The target is a bacterial protein with a bifunctional deaminase-reductase C-terminal domain. Its binding site is mostly helix and loop, with hydrophobic patches bordered by charged side chains.

Target sequence: MHPDARRARGPLAHLDLVLARQLRDRPAAQVRVPGSGGPDQPSLSTPAPLLEAFEVLHEAEGLPSYLLPFELERIYAGIGFGPSALYSNFVSSIDGVVTLGEGTSAGSVISGKYPADRFLMALLRACADAVLLGAGTLRATPGHLWTPAHVFPQHAEGFAGLRRSLGRNPEPRLVVITARGEIDASHVAIQHGALIFTTRRGAEACRPLVPASCEVVVTGEGGREGEEVDLTAMIHELRNRKLGVLLTEGGPHLIGELIDRGLLDEAFLTVSPVVAGRADERRLGMVEGVELLPKRGVWSRLLSARRHGDYLFLRYGLRA

The starting design is a 64-residue, three-helix minibinder: MEEIEKELKEKLEYLLENKKKYGSRSRKYKKYMDYLGGNSEYFEENNKEAYELFKKLWEETMRR

Co-folded model of the target and the binder:
């Protein structure tokens, strides 16, 4: 019953009566009741249940917010970025494990492919002009496309609508960073097309191998003689191409370099309710290749905290 | 269809009033969003024309 039901017996009550009449005239199996969604694992013989809205535990004031298509707004209202933003998205176990080693698709194992996490991954891709990856992440996930529809096809039309309303291209641009130019040219995402940032040496290695759908861009300290991609120059080039809202899904060494140079603005983190453990192995973190504490900590601000089932979804601002 | 359009416009105007008065994070707004979810789900499964109309009216109303 709506908040005004006791005062008003008007049109809202009438539409519900019309809908109830229509329900009586149809087989009950064709009708779903709102809020009757089941567990996270839908039956093979039934449609996937309606994804429940995230529960907001904390939300900082003044965050940018887009108007989302209805179903996206119902599930996760309060997402948006300024015209220039670089944000990350990672999943961790409760004991801090973010990778399971070489050749393993750690993200989906650690997350359990939880629908709310896949939804948020799709939503963050839908907000972005481009998705940035290290070549290692590309290699670790054969067959993957970094698009909203690939990870959450159930709302593909909603994500496409959001992108149109924001003036984004139909798909986020894939950007691959590789110093040495070691790229699997047969990867479906490379065949689909990518913007490859590399060094002069890396360009010599990969330019003969990648399809025409890819563009190879050299940026690096000492360009012709340097061994590292100049990430600051890369971001400026992306902005010149009108790609200002940037998502990175890693890897951990790329994240480390971005943080060390002060380029990462926000970090999204899913905390999966799993204890992963590792035996006698060095645990790789979300941020690798740099040592910040104890001498130089990068302190952050909690911008948002949300719950969905036993999962936590955190959003941190790096440098307030 | 005209009856459905009239009702959807009124529901969406009520939602917009709740958003302006209480905020998009309020219990009132959230409960009404959940309620509209039921209408949207029904239309998506049983009346595609009404579903497309709902999406259009949502955008037109809530942009304001």
């Amino acid at each position: 019953m709506h908040p005004d039901a006791r005062r008003a017996r008007g049109p809202l009550a009438h539409l519900d009566l019309v809908l109830a009449r229509q329900l009586r005239d149809r087989p009950a199996a064709q009708v779903r009741v709102p809020g009757s969604g089941g567990p996270d694992q839908p039956s093979l013989s039934t449609p996937a249940p309606l994804l429940e809205a995230f529960e907001v535990l904390h939300e900082a004031e003044g965050l940018p917010s887009y108007l989302l298509p209805f179903e996206l707004e119902r599930i996760y209202a309060g997402i948006g970025f300024g015209p220039s933003a670089l944000y990350s998205n990672f999943v961790s176990s409760i004991d801090g494990v973010v990778t399971l080693g070489e050749g393993t698709s750690a993200g989906s194992v650690i997350s359990g492919k939880y629908p709310a996490d896949r939804f948020l991954m799709a939503l963050l891709r839908a907000c972005a002009d481009a998705v940035l990856l290290g070549a290692g992440t590309l290699r670790a996930t054969p067959g993957h496309l970094w698009t909203p529809a690939h990870v959450f096809p159930q709302h593909a039309e909603g994500f496409a609508g959001l992108r149109r309303s924001l003036g984004r291209n139909p798909e986020p641009r894939l950007v691959v960073i590789t110093a040495r130019g070691e790229i699997d040219a047969s990867h479906v995402a490379i065949q689909h097309g990518a913007l490859i940032f590399t060094t002069r040496r890396g360009a010599e290695a990969c330019r003969p191998l990648v399809p025409a759908s890819c563009e190879v861009v050299v940026t690096g300290e000492g360009g012709r003689e340097g061994e590292e991609v100049d990430l600051t120059a890369m971001i400026h080039e992306l902005r010149n191409r009108k790609l200002g809202v940037l998502l990175t899904e890693g890897g951990p060494h790329l994240i480390g370099e971005l943080i060390d140079r002060g380029l990462l603005d926000e970090a999204f983190l899913t905390v999966s309710p799993v204890v992963a453990g590792r035996a006698d192995e060095r645990r790789l973190g979300m941020v690798e290749g740099v040592e910040l504490l104890p001498k130089r900590g990068v302190w952050s601000r909690l911008l948002s905290a949300r719950r969905h089932g036993d999962y936590l979804f955190l959003r941190y601002g790096l440098r307030a | 269809m005209e009856e459905i359009e009239k009702e959807l416009k009124e529901k969406l105007e009520y939602l917009l009033e709740n958003k302006k008065k209480y905020g998009s994070r309020s219990r009132k707004y959230k409960k009404y969003m959940d309620y509209l979810g039921g209408n949207s789900e029904y239309f998506e499964e049983n009346n595609k024309e009404a579903y497309e109309l709902f999406k259009k009216l949502w955008e037109e109303t809530m942009r304001r």

The target's L12, L15 and L19 form one patch beside D16, while its F70 sits in another near E73 and R74. All structures and outcomes here are computed predictions, not measurements. Mutations are always in the binder, and each mutant is compared with the parent sequence, the best design so far.

Problem: Should I expect R25Y to leave binding intact, or change it?

Solution: Expect a change, much for the worse. The binder's loop residue R25 rests against target V56 and forms a salt bridge with E59, despite the target's positive R306 nearby. Tyrosine cannot keep that charge pair, which may be why this mutant finds no reliable placement.

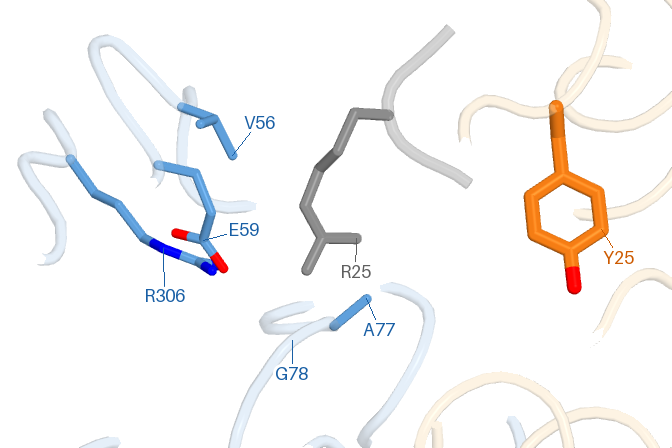
R25Y overlaid on the parent pose, with the old side chain gray, the new one orange and target V56, E59, A77, G78 and R306 blue. Dashes in these pictures mark polar contacts in a single prediction; the description keeps to bonds found in a majority of the models.

Problem: Y32A/D34I/K55H: good idea or bad idea for binding?

Solution: Bad idea; predicted binding drops sharply. On binder helix 2, Y32 lies against target H2 and D34 grazes target R74, while K55 on helix 3 has no lasting partner. The mutant has no convincing docked position, and no single mutation can be blamed.

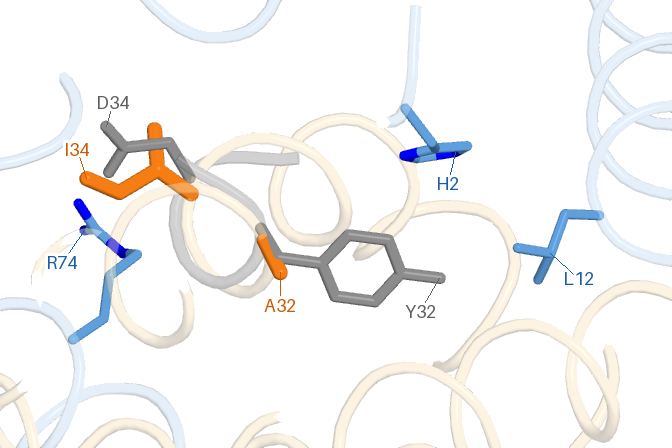
Y32A and D34I overlaid on the parent pose, near target H2, L12 and R74.

Problem: Is K31E tolerated without loss of affinity?

Solution: Yes, and predicted affinity even improves greatly. Neither lysine nor glutamate at this helix 2 position holds onto the target, so direct contacts don't explain the gain. The binder shifts, perhaps in response to its altered charge. K31E joins the parent sequence.

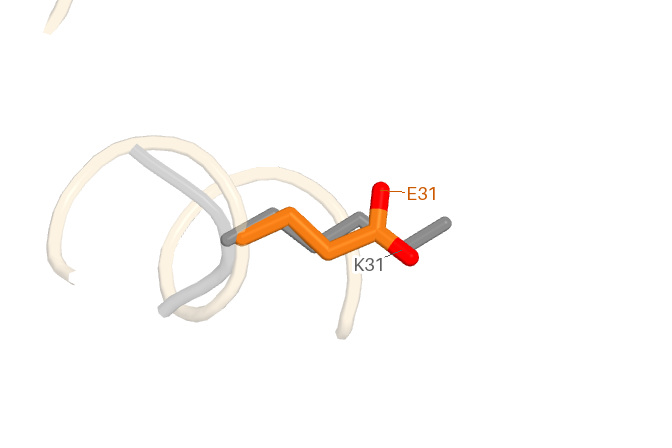
K31E, with no target residue close enough to draw.

Problem: Compare R25Y with the updated parent sequence: which is predicted to bind more tightly?

Solution: The parent, by far. Here the binder's R25 also hydrogen-bonds to the backbone of target A77, alongside its V56 and E59 contacts. With tyrosine, docking is again uncertain, suggesting that this parent also relies on the arginine.

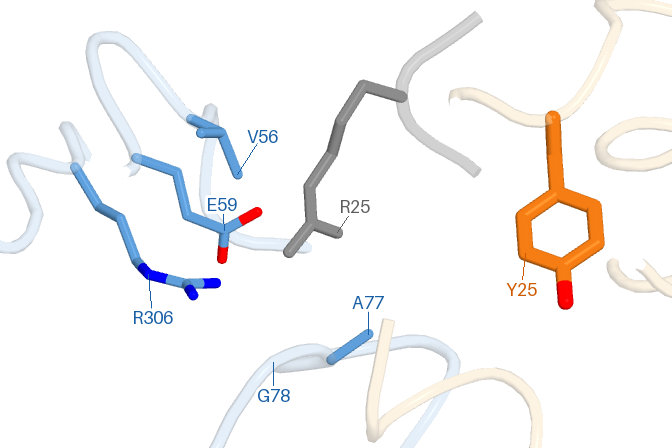
R25Y overlaid on the parent pose, among target V56, E59, A77, G78 and R306.

Problem: What effect does E7D/L8F/L36Y have on affinity?

Solution: Predicted affinity decreases steeply, and the binder docks differently. On helix 1, E7 touches target G10, P11 and L12 and hydrogen-bonds to the L12 backbone. The shorter aspartate keeps none of this, and position 8 has no steady contact either way. On helix 2, Y36 retains leucine's contact with target F70 and adds L15. Lost reach at position 7 is a plausible cause, though it isn't isolated.

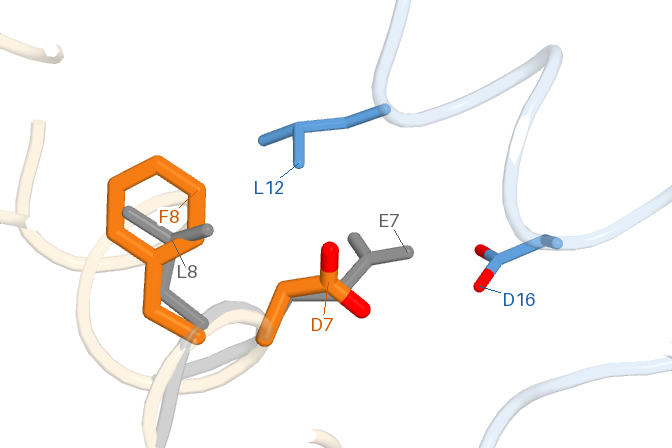
E7D and L8F near target L12 and D16, with the parent overlaid on the new pose.

Problem: Is Y32Q harmful or helpful to the complex?

Solution: Very harmful, in the prediction. Neither side chain steadily touches the target in this background, but the binder shifts. It gains hydrogen bonds to target E73 and the E59 backbone, while losing the E59 salt bridge, the L12 backbone bond and packing against D4. The aromatic ring may help position helix 2 indirectly.

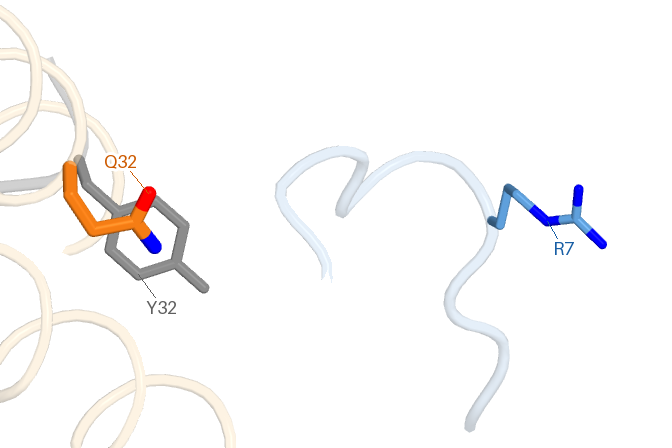
Y32Q beside target R7.

Problem: Should I expect Y42F to preserve binding, or change it?

Solution: Expect a large change for the worse. Y42 on binder helix 2 leans on target L15. Phenylalanine lacks only the hydroxyl, yet this mutant cannot be placed with confidence. That one packing contact doesn't explain the loss.

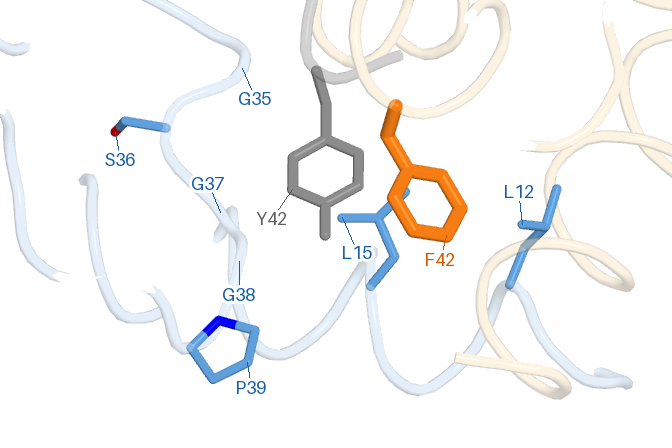
Y42F overlaid on the parent pose, near target L12, L15 and G35 through P39.

Problem: How about E17R: good idea or bad idea?

Solution: Bad idea; modelled binding falls a long way. Neither residue at this helix 1 position has a stable target partner. The binder nevertheless moves, losing its bond to the target's L12 backbone and its salt bridges to D16 and E59. Added positive charge may be unwelcome near the target's arginine-rich first helix.

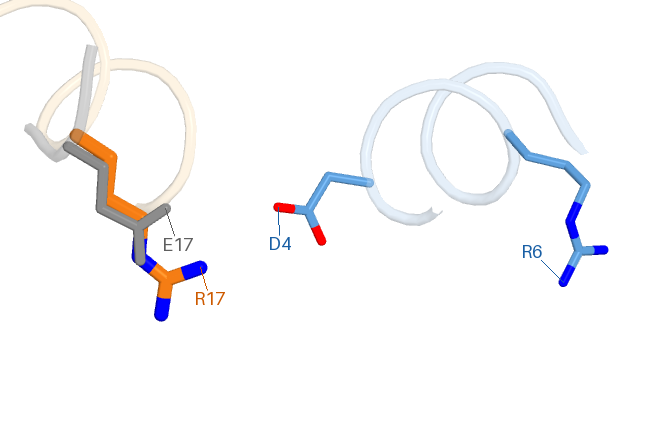
E17R near target D4 and R6.

Problem: Is K11E/Y14H/R25A tolerated without loss of affinity?

Solution: No, much of the predicted affinity is lost, and no dependable pose emerges. On binder helix 1, K11 pairs with target D16 and Y14 hydrogen-bonds to target D4. Glutamate would repel D16, histidine has less reach than tyrosine, and alanine in the loop cannot pair with target E59. Any of these could contribute.

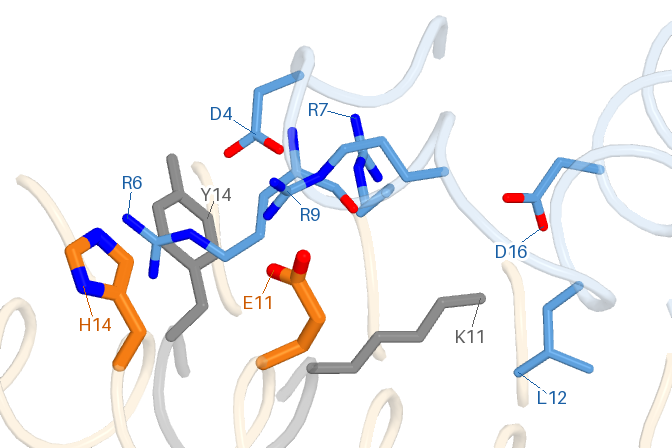
K11E and Y14H overlaid on the parent pose, near target D4, R6, R7, R9, L12 and D16.

Problem: Compare S40F with the parent sequence: which is predicted to bind more tightly?

Solution: The S40F mutant. Serine on binder helix 2 touches target F70, whereas phenylalanine reaches both F70 and E71. The larger ring probably covers this hydrophobic spot better. As the pose adjusts, binder Y29 also gains a hydrogen bond to target E73. S40F is carried forward.

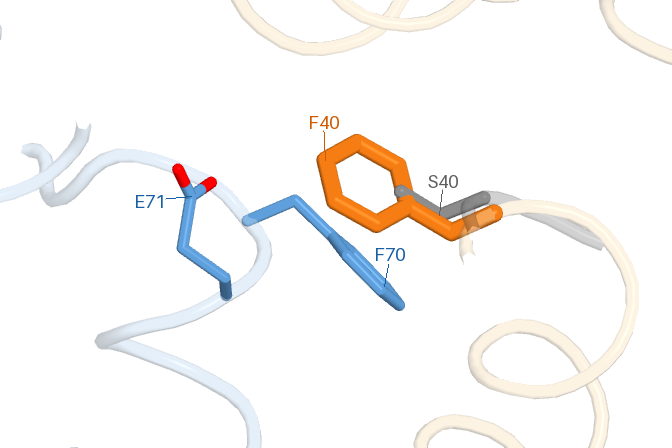
S40F beside target F70 and E71.

Problem: What does Y32F/D34S/Y42F do to affinity?

Solution: Computed affinity decreases. All three mutations sit on helix 2, and the binder shifts. F32 picks up target L12, while F42 trades target L15 and L19 for L23. The salt bridge from D34 to target R74 gives way to a glancing serine contact. Losing that pair may hurt, but the effects can't be separated.

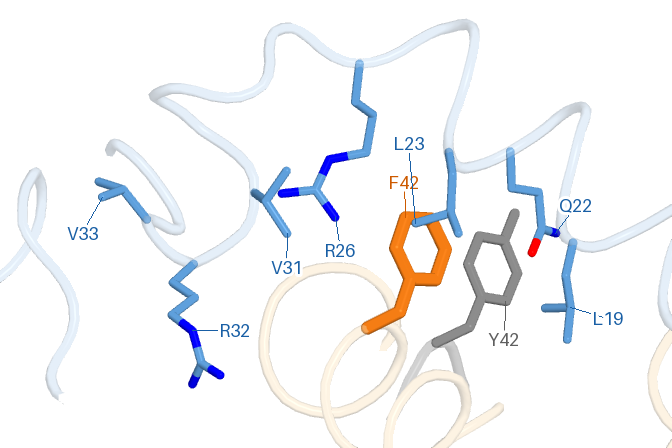
Y42F near target L19, Q22, L23 and R26.

Problem: Is N39Y harmful or helpful to the complex?

Solution: Neither; the prediction is roughly neutral. N39 on binder helix 2 hydrogen-bonds to target D16. In a shifted pose, tyrosine keeps that bond, adds one to the target's L12 backbone and nestles against L12, L15 and D16. The extra contacts bring no clear gain, so the parent sequence stays.

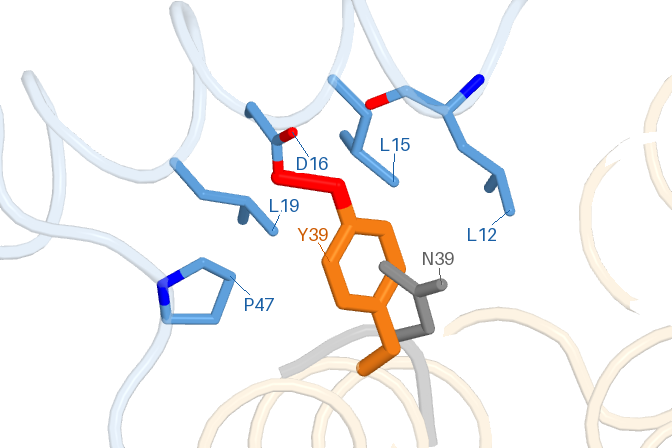
N39Y among target L12, L15, D16, L19 and P47.

Problem: Should I expect K11L to leave binding intact, or change it?

Solution: Expect it to get far worse. Binder position 11 exchanges its salt bridge with target D16 for hydrophobic contact with L15, and binder E7 slides from target L12 to V18. The charge pair appears to hold helix 1 in place in a way leucine cannot.

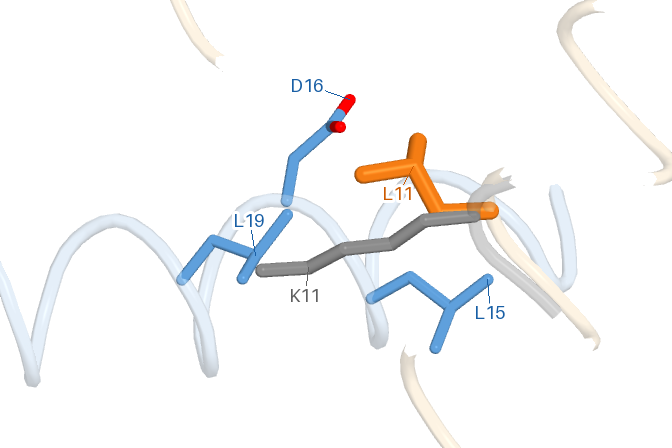
K11L near target L15, D16 and L19, with the parent overlaid on the new pose.

Problem: R25Y/N39Y/E44K: good idea or bad idea for binding?

Solution: Good idea; predicted affinity rises, and all three are kept. Binder Y25 lies across target V56, E59, A77 and G78, giving up the salt bridge but also the like-charge encounter with R306. Binder Y39 covers target L12, L15 and L19 while still bonding to D16. On helix 2, E44K removes a negative charge near target E157, though the lysine only brushes Q154 and E157. The pose shifts, and binder Y51 settles against E157.

Alone, R25Y hurts earlier parents and N39Y is neutral. Relieved repulsion at E157 or the presence of binder F40 may change what the loop tolerates, but no single mutation earns the credit.

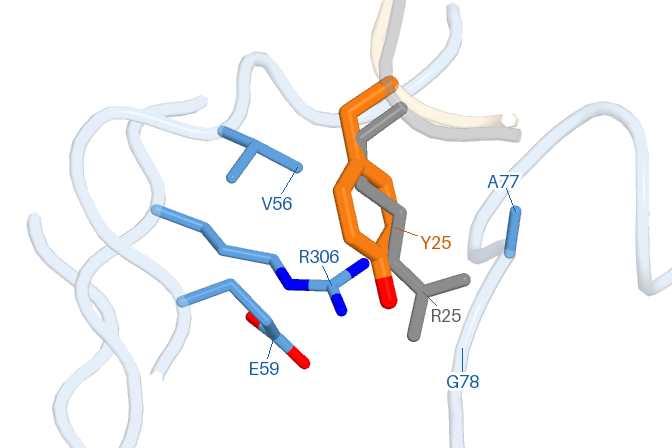
R25Y among target V56, E59, A77, G78 and R306.

The best design overall is R25Y/K31E/N39Y/S40F/E44K, which has a confidently modelled interface and is predicted to bind far better than the start.

Final sequence: MEEIEKELKEKLEYLLENKKKYGSYSRKYKEYMDYLGGYFEYFKENNKEAYELFKKLWEETMRR

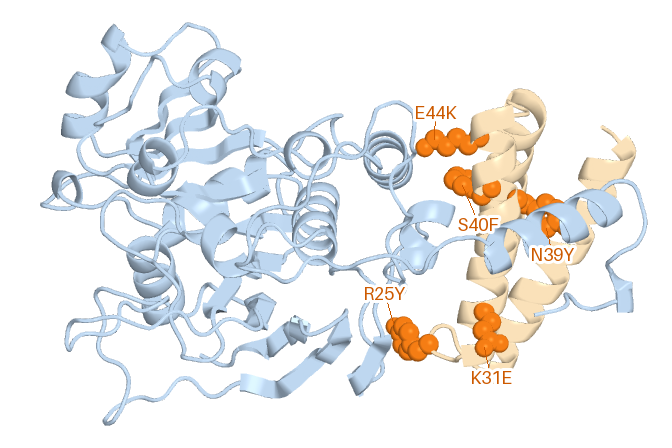
The final complex, with the target pale blue, the binder pale orange and side chains that differ from the start as orange spheres.

So what does this target want? Around its F70, the predictions favor large hydrophobic side chains: binder M33, L36, F40, F54 and W58. At its leucine patch, they favor glutamate at binder position 7 to reach the L12 backbone, lysine at 11 to pair with D16, and tyrosine at 42. Binder Y29, D34 and K55 supply polar partners for target E73, R74 and E157, respectively. Away from direct contact, glutamates at binder positions 17 and 31 and tyrosine at 32 are preferred.

The predictions disfavor trading the D16 salt bridge for hydrophobic contact, making binder position 17 positive, or removing the hydroxyl at 42. They also disfavor swapping arginine for tyrosine at 25 on its own in the parents tested: that tyrosine comes out ahead only alongside Y39, F40 and K44.